Antibody variants against an ArsR family regulator

The target is a DNA-binding transcriptional regulator of the ArsR family, from Thermomonosporaceae.

Target sequence: MPDQATGGPREAAQLGCGAAVEPPSEKLREFLKGLASEQRQQMLELFAGGVELTVGTVAERLGIGQSNASQQLALLRRGGLLTSRKDGKQVRYRVDTLAVERSLTELQNYLRTCCPPSDTGDG

Starting antibody Fv, numbered sequentially along each chain: VH: QVQLQQPGAELVKPGASVRLSCKASGYGALDYPIYWVRQRPGQGLQSIGGIFLLMEITNFNERFKTKATLTVDKSSSIAYLQLNSLTSEDSAVYYCTRSKETPSGPGIAYWGQGTLVTVSA VL: DIQMTQTTSSLSASLGDRVTISCRASQDISGYLNWYQQKPDGTVKLLIYYADDLASGVSSRFSGSGSGTDYSLTIKNLEQEDIATYFCQQSDSGIKTFGGGTKLEIK

Backbone model:
Amino acid sequence: MPDQATGGPREAAQLGCGAAVEPPSEKLREFLKGLASEQRQQMLELFAGGVELTVGTVAERLGIGQSNASQQLALLRRGGLLTSRKDGKQVRYRVDTLAVERSLTELQNYLRTCCPPSDTGDG
Amino acid sequence: QVQLQQPGAELVKPGASVRLSCKASGYGALDYPIYWVRQRPGQGLQSIGGIFLLMEITNFNERFKTKATLTVDKSSSIAYLQLNSLTSEDSAVYYCTRSKETPSGPGIAYWGQGTLVTVSA
Amino acid sequence: DIQMTQTTSSLSASLGDRVTISCRASQDISGYLNWYQQKPDGTVKLLIYYADDLASGVSSRFSGSGSGTDYSLTIKNLEQEDIATYFCQQSDSGIKTFGGGTKLEIK
């Protein structure tokens, strides 16, 4: 039976920090999962310059099947890296710039809390 | 506008190899893969394979995996299909092709004029 | 490889007729199917993409339909210029494959 926390920060769930830290949000976790693949990184690069692409175009340019491309694009969308819109029968993807900026800000804040930079004072 | 230019004909002997060229011109001509297709006399279109420049990979139809090699010279924008160990069964017209982006996605809309390969003793 | 089957290899019809050409895929290709026209001189032209979208500059006498594994091309009001061989082609995989073709002749 979990109780309310004892009022203090919890110990960090990740090794290496050692301090009590709030866990990453689910949104941040999905963002990191979305980026954690070389294929998805290459896929994301196709959207440079803010272009919109269909599943078929992504599949063709990467030399992969439509089902594979669709699954990978969905992971990027769930991670907030891409957004999509319906256009007739097609689904078009593009970078979700605002969601990416929010995720980057959250990631930076999380890491600074977990692993703050050392002061470079007289010490 | 993309254009694909191929030589008109090649005459080769059985057992030899031939390398067919496909010069791609126009803005963004190599932004999409180059696919190769052959047509034997009186028969349908057969996909050979495609070369995907971003991933630097080739995908081949199973029956051509050992018969064909695909390469691209990016500086000259020329794609190549090399065919090995030619037999009379390889006599055909060989097309290079590329997709055109359309509002509903890509479709193969750019076709070279084809190279007629004749394998005879 | 995804196999594409056009069971009718040759079709004869009269001017003004409506004809339908069938194509079956060995697996569900989710509408990622194109139709091509090859004229007797060997030139190839995209007619239909994504099962039922008409390519730019193609007559509205052509239409496509189908889903899953079964697709068709319909030509209304058959004209002399429609003498050609028609190929379906799947674009669902990284390896494209064509059907065997259906040769259309005017009787």

Every structure here is computed rather than measured, and every binding change reflects how a prediction model scores the variant's interface.

1. We begin with heavy-chain Y35H, in CDR-H1, where the tyrosine lies against target Glu60 and hydrogen-bonds to it. The variant scores about level with the starting design, which remains our reference. Histidine keeps the hydrogen bond but loses the packing. New light-chain contacts may compensate: Lys96 pairs with target Glu60, and Asp92 bonds to target Ser67.

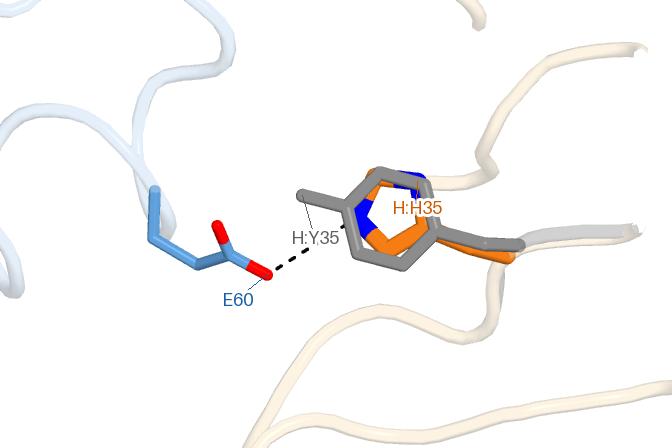
Heavy-chain Y35H beside target Glu60, with the old side chain gray, the new one orange and target residues blue. Each close-up shows one of several predicted models, with close polar atoms joined by dashes; the discussion ignores those that don't recur across predictions.

2. Next comes heavy-chain S99R/P106D with light-chain G31D. In CDR-H3, Ser99 hydrogen-bonds to target Glu60, while Pro106 rests on target Gly56, Thr57 and Glu60. Light-chain Gly31 has no lasting contact. This variant greatly underperforms in silico, and the model cannot place it reliably. Arginine may be too long, or Asp106 may repel Glu60, but we cannot separate the mutations.

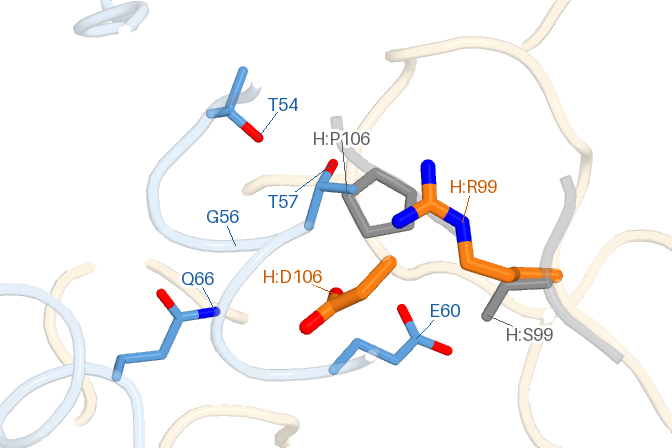
Heavy-chain S99R/P106D overlaid on the earlier pose, near target Gly56, Thr57 and Glu60.

3. Now take heavy-chain D31E/G105Y with light-chain D53E. The Asp31 backbone bonds to target Arg61, Gly105 grazes target Thr54 and Thr57, and light-chain Asp53 forms a salt bridge with target Lys89. The result is far inferior by the score, with no dependable binding position. Both acidic swaps preserve charge, so crowding by tyrosine is a plausible, though untested, cause.

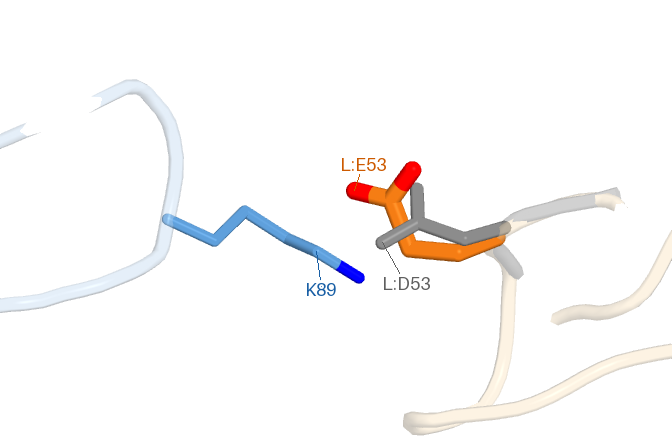
Light-chain D53E overlaid on the earlier pose, beside target Lys89.

4. Here heavy-chain S99D/S104R joins light-chain D92Y. Ser99 bonds to target Glu60, and Ser104 leans on target Gln90, bonding to it through its own backbone. Light-chain Asp92, in CDR-L3, shares a backbone-to-backbone hydrogen bond with target Gln66. We expect a much weaker binder, and its placement is uncertain. Like charges may be responsible, with Asp99 facing target Glu60 and Arg104 near target Lys89.

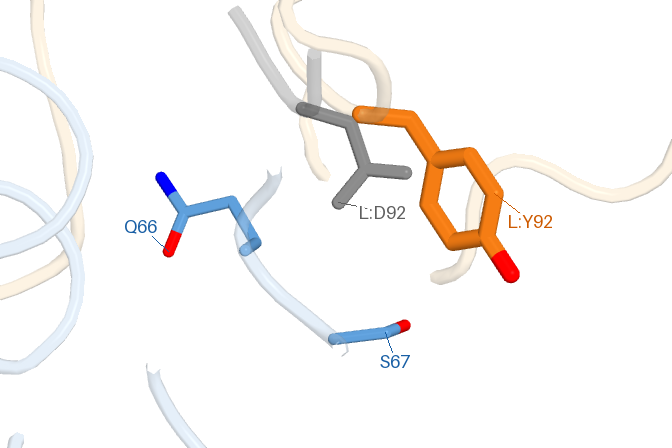
Light-chain D92Y overlaid on the earlier pose, near target Gln66 and Ser67.

5. Consider light-chain D92Y alone, replacing the aspartate whose backbone bonds to target Gln66. It outperforms the reference in silico and takes its place. The backbone bond survives, and tyrosine now packs against Gln66, probably helping by covering more of this helical residue. That also points to the heavy-chain mutations as the trouble in the previous variant.

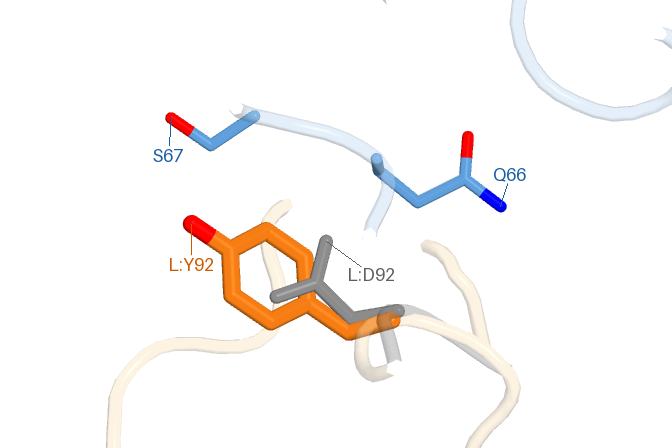
Light-chain D92Y with target Gln66 and Ser67.

6. We turn to heavy-chain L54W/S99Y with light-chain Y92N. Leu54, in CDR-H2, sits against target Leu46 and Arg61, Ser99 bonds to target Glu60, and light-chain Tyr92 holds target Gln66. The variant scores far below the reference and has no trustworthy pose. The larger rings may not fit, and asparagine probably gives up tyrosine's packing; their separate effects are unknown.

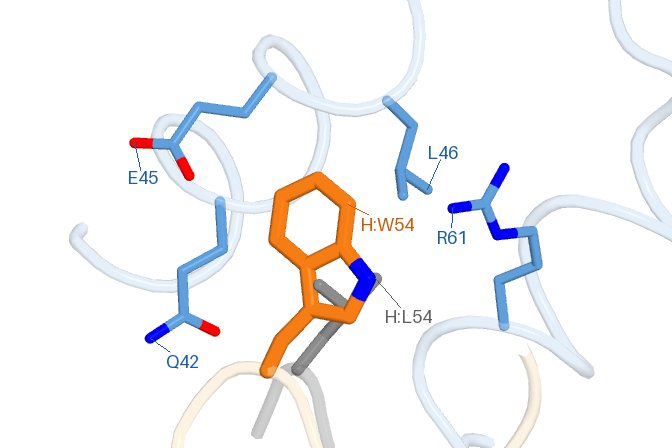
Heavy-chain L54W near target Gln42, Glu45, Leu46 and Arg61.

7. This variant combines heavy-chain S104N/G105S with light-chain S91R. Ser104 contacts target Gln90, Gly105 brushes target Thr54, Thr57 and Gln90, and the light-chain Ser91 backbone bonds to target Gln66. It is predicted to bind much more weakly, and the model settles on no convincing arrangement. Each side chain grows, so crowding is possible, as is a loss of loop flexibility without glycine.

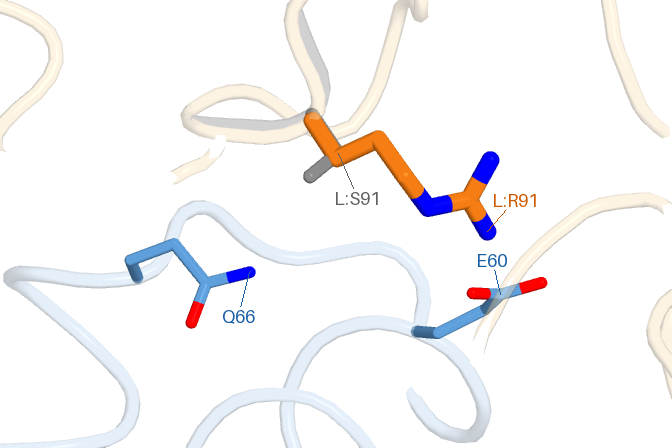
Light-chain S91R overlaid on the earlier pose, near target Glu60 and Gln66.

8. Light-chain Y32I changes a CDR-L1 tyrosine that both packs against target Gln66 and hydrogen-bonds to it. By the score it is greatly inferior, and the complex can no longer be modelled with confidence. This single mutation is enough. Isoleucine has neither a flat ring nor a hydroxyl, which suggests that Gln66 needs more than just a hydrophobic neighbor.

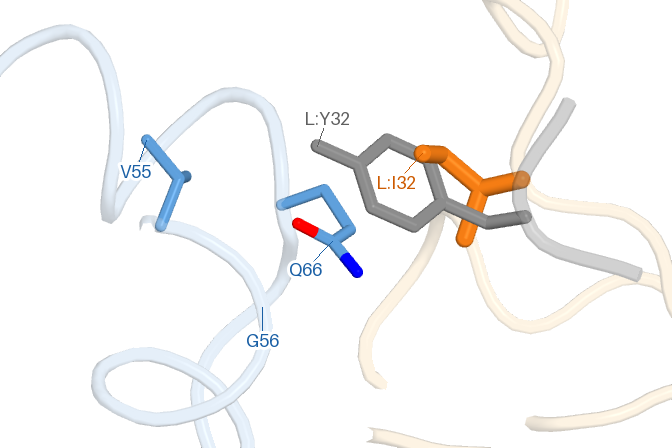
Light-chain Y32I near target Val55, Gly56 and Gln66.

9. Next is heavy-chain P33V/F52Y/P103R. Pro33 rests on target Glu60, Phe52 on target Gly63, and the Pro103 backbone bonds to target Arg92. This variant is superior by the score and becomes the reference. Val33 touches both Glu60 and Arg61, Tyr52 lies against target Leu46 and Arg61, and Arg103 only skims the target.

Nearby on the heavy chain, Asp31 gains a salt bridge to target Arg61 as Tyr32 loses its packing there. Met55 moves from target Gln42 and Leu62 to Glu45, and Ile57 picks up Gln42. A closer fit along this helix is a reasonable explanation, though no single mutation can take the credit.

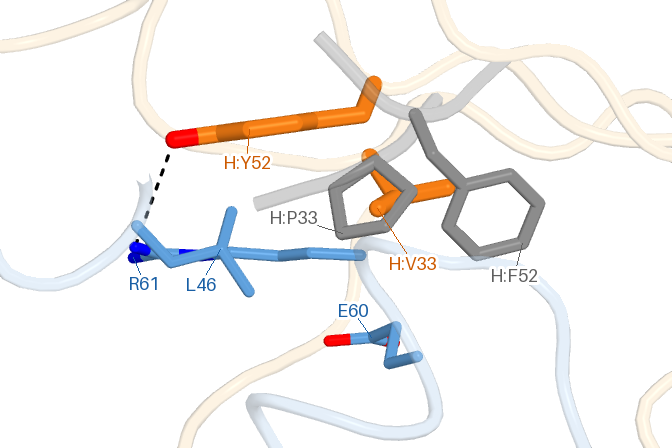
Heavy-chain P33V/F52Y with target Leu46, Glu60 and Arg61, the old binder overlaid on the new pose.

10. Now we pair heavy-chain D31L/S104D with light-chain S30D. Asp31 holds target Arg61 by a backbone bond and a salt bridge, Ser104 just reaches target Lys89 and Gln90, and light-chain Ser30 has no regular partner. The variant underperforms in silico. Leu31 keeps only the backbone bond, and neither new aspartate finds a stable contact. Heavy-chain Glu101 also releases target Thr57 and Arg92, and Pro106 leaves target Gly56. The lost salt bridges and looser CDR-H3 may account for the decline.

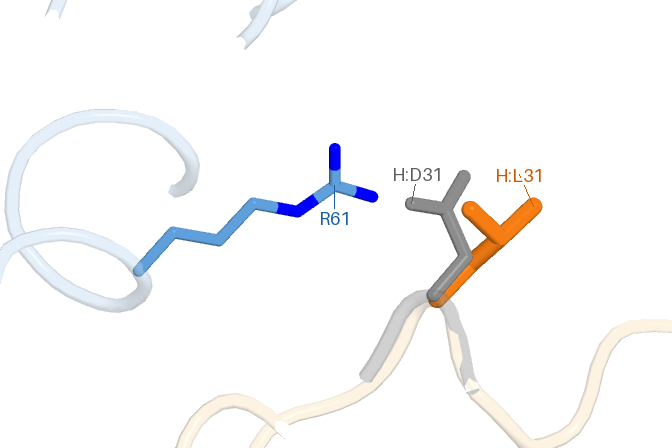
Heavy-chain D31L beside target Arg61.

11. What about heavy-chain D31L/S104D alone? Again we replace the aspartate paired with target Arg61 and the serine near target Lys89 and Gln90. This scores far below the reference. The antibody shifts position, the same contacts disappear, and Asp104 remains unengaged. Light-chain S30D apparently softened the previous loss, but the contacts do not show how.

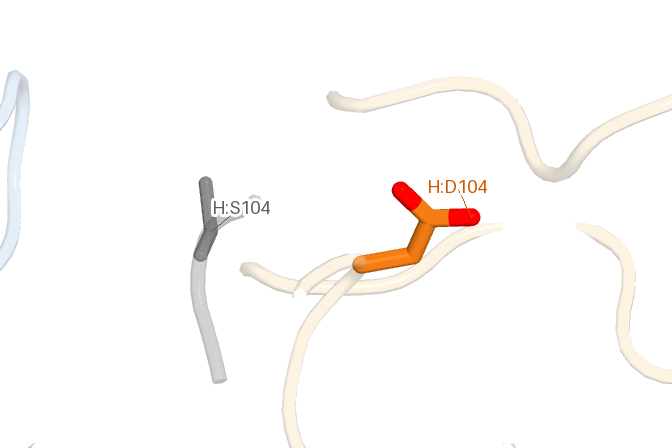
Heavy-chain S104D, with the old binder overlaid on the new pose and no target residue close enough to draw.

12. Here is heavy-chain I57L with light-chain Y92G/G94S. Ile57 packs against target Gln42 and Leu62, Tyr92 against target Gln66, and Gly94 lightly touches the target's Gly63–Gly65 loop. The variant is expected to be a far weaker binder. Leu57 retains only Gln42, Gly92 keeps only the backbone bond, and Ser94 presses on target Ile64. Heavy-chain Asn59 and Glu101 lose their links to target Gly63 and Arg92, and light-chain Ser91 its bond to Gln66. The damage may well be cumulative.

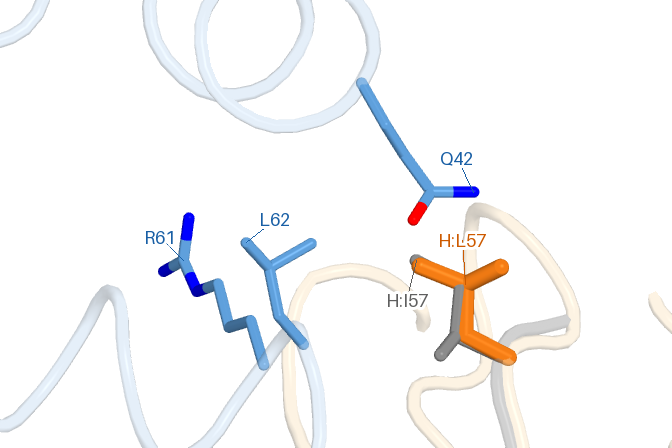
Heavy-chain I57L near target Gln42, Arg61 and Leu62.

13. We move to heavy-chain S104D/G107V, both in CDR-H3. Ser104 grazes target Lys89 and Gln90, while Gly107 has no persistent contact. The pair scores above the reference and is carried forward. Asp104 now forms a salt bridge with Lys89 and a backbone bond to Gln90, although heavy-chain Glu101 and light-chain Asp52 lose their salt bridges to target Arg92 and Lys89. Val107 makes no steady contact but may shape the loop. Since Asp104 found no partner alongside D31L, its value seems to depend on context.

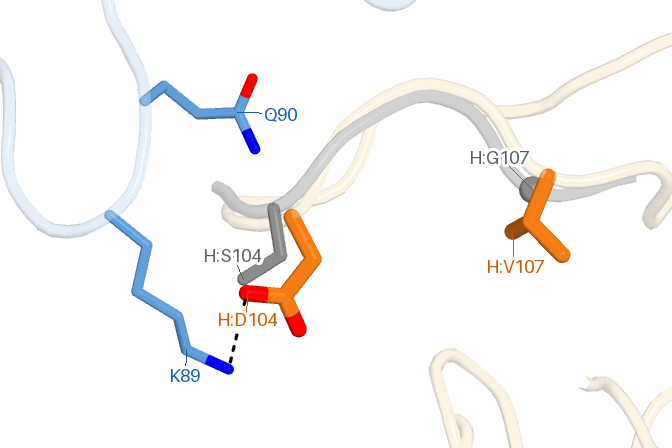
Heavy-chain S104D/G107V with target Lys89 and Gln90.

14. Heavy-chain S99G removes the side chain that hydrogen-bonds to target Glu60. The variant is inferior by the score. Glycine makes no lasting contact, and heavy-chain Asp104 and light-chain Asp53 both let go of target Lys89. The backbone bond to target Gln90 passes from Asp104 to heavy-chain Arg103. Serine therefore seems to position CDR-H3 as well as engage Glu60.

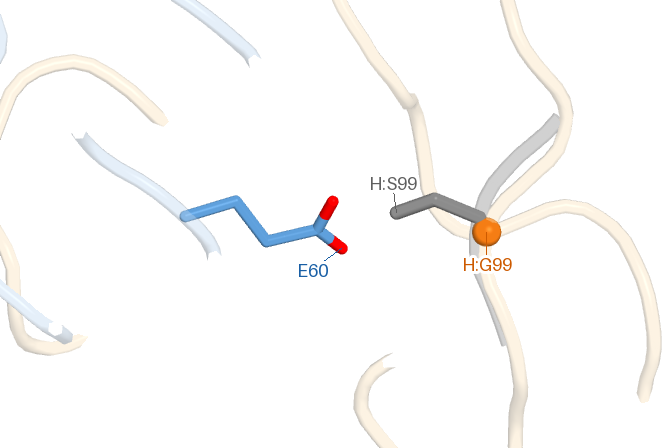
Heavy-chain S99G beside target Glu60.

15. Light-chain G94F places an aromatic ring where glycine brushes target Gly63, Ile64 and Gly65. It underperforms by a wide margin in silico. Phe94 packs against Gly63 and Ile64, but heavy-chain Asn59 loses its bond to the Gly63 backbone, and light-chain Tyr92 its packing on target Gln66. The Asn59 bond also vanished in the variant containing G94S, suggesting that a side chain here displaces useful neighbors.

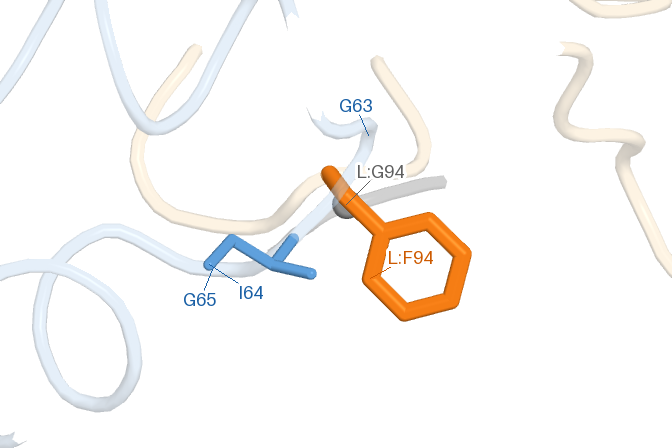
Light-chain G94F against target Gly63, Ile64 and Gly65.

The best design overall is variant 13, carrying heavy-chain P33V/F52Y/P103R/S104D/G107V and light-chain D92Y. It scores far above the start, with a confidently predicted interface.

Final sequence: VH: QVQLQQPGAELVKPGASVRLSCKASGYGALDYVIYWVRQRPGQGLQSIGGIYLLMEITNFNERFKTKATLTVDKSSSIAYLQLNSLTSEDSAVYYCTRSKETRDGPVIAYWGQGTLVTVSA VL: DIQMTQTTSSLSASLGDRVTISCRASQDISGYLNWYQQKPDGTVKLLIYYADDLASGVSSRFSGSGSGTDYSLTIKNLEQEDIATYFCQQSYSGIKTFGGGTKLEIK

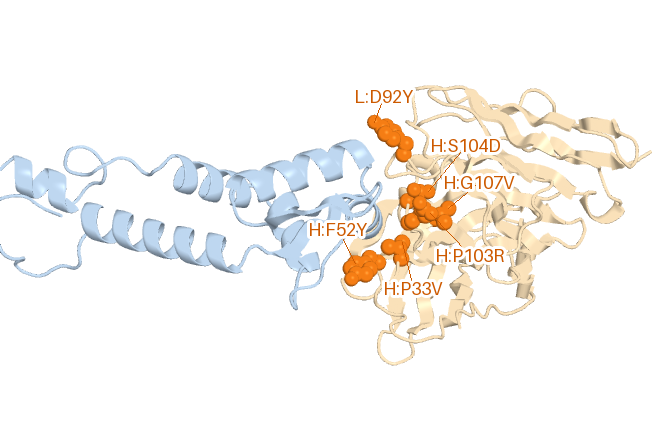
The final complex, with the target pale blue, the binder pale orange and side chains that differ from the start as orange spheres.

So what does this target want? Around target Glu60, the predictions favor hydrogen-bond donors: a small serine at heavy-chain 99, and tyrosine or histidine at heavy-chain 35. Heavy-chain Pro106 packs alongside, and Glu101 bonds to target Thr57. Target Arg61 is met by heavy-chain Asp31, Val33 and Tyr52, while hydrophobic Met55 and Ile57 cover target Glu45, Gln42 and Leu62.

At target Gln66, the predictions favor tyrosines at light-chain 32 and 92, the clearest lesson from single mutations. Target Lys89 suits acidic partners, here light-chain Asp53 and, given the right surroundings, heavy-chain Asp104. Beside the target's Gly63–Gly65 loop, glycine is preferred at light-chain 94, with heavy-chain Asn59 bonding to the target backbone.

The predictions argue against bulk at light-chain 94, removing the tyrosine at light-chain 32, and stripping heavy-chain Ser99 of its side chain. Large or charged residues at heavy-chain 99, leucine at heavy-chain 31 and replacements for heavy-chain Gly105 also look risky, though these appear only in combinations.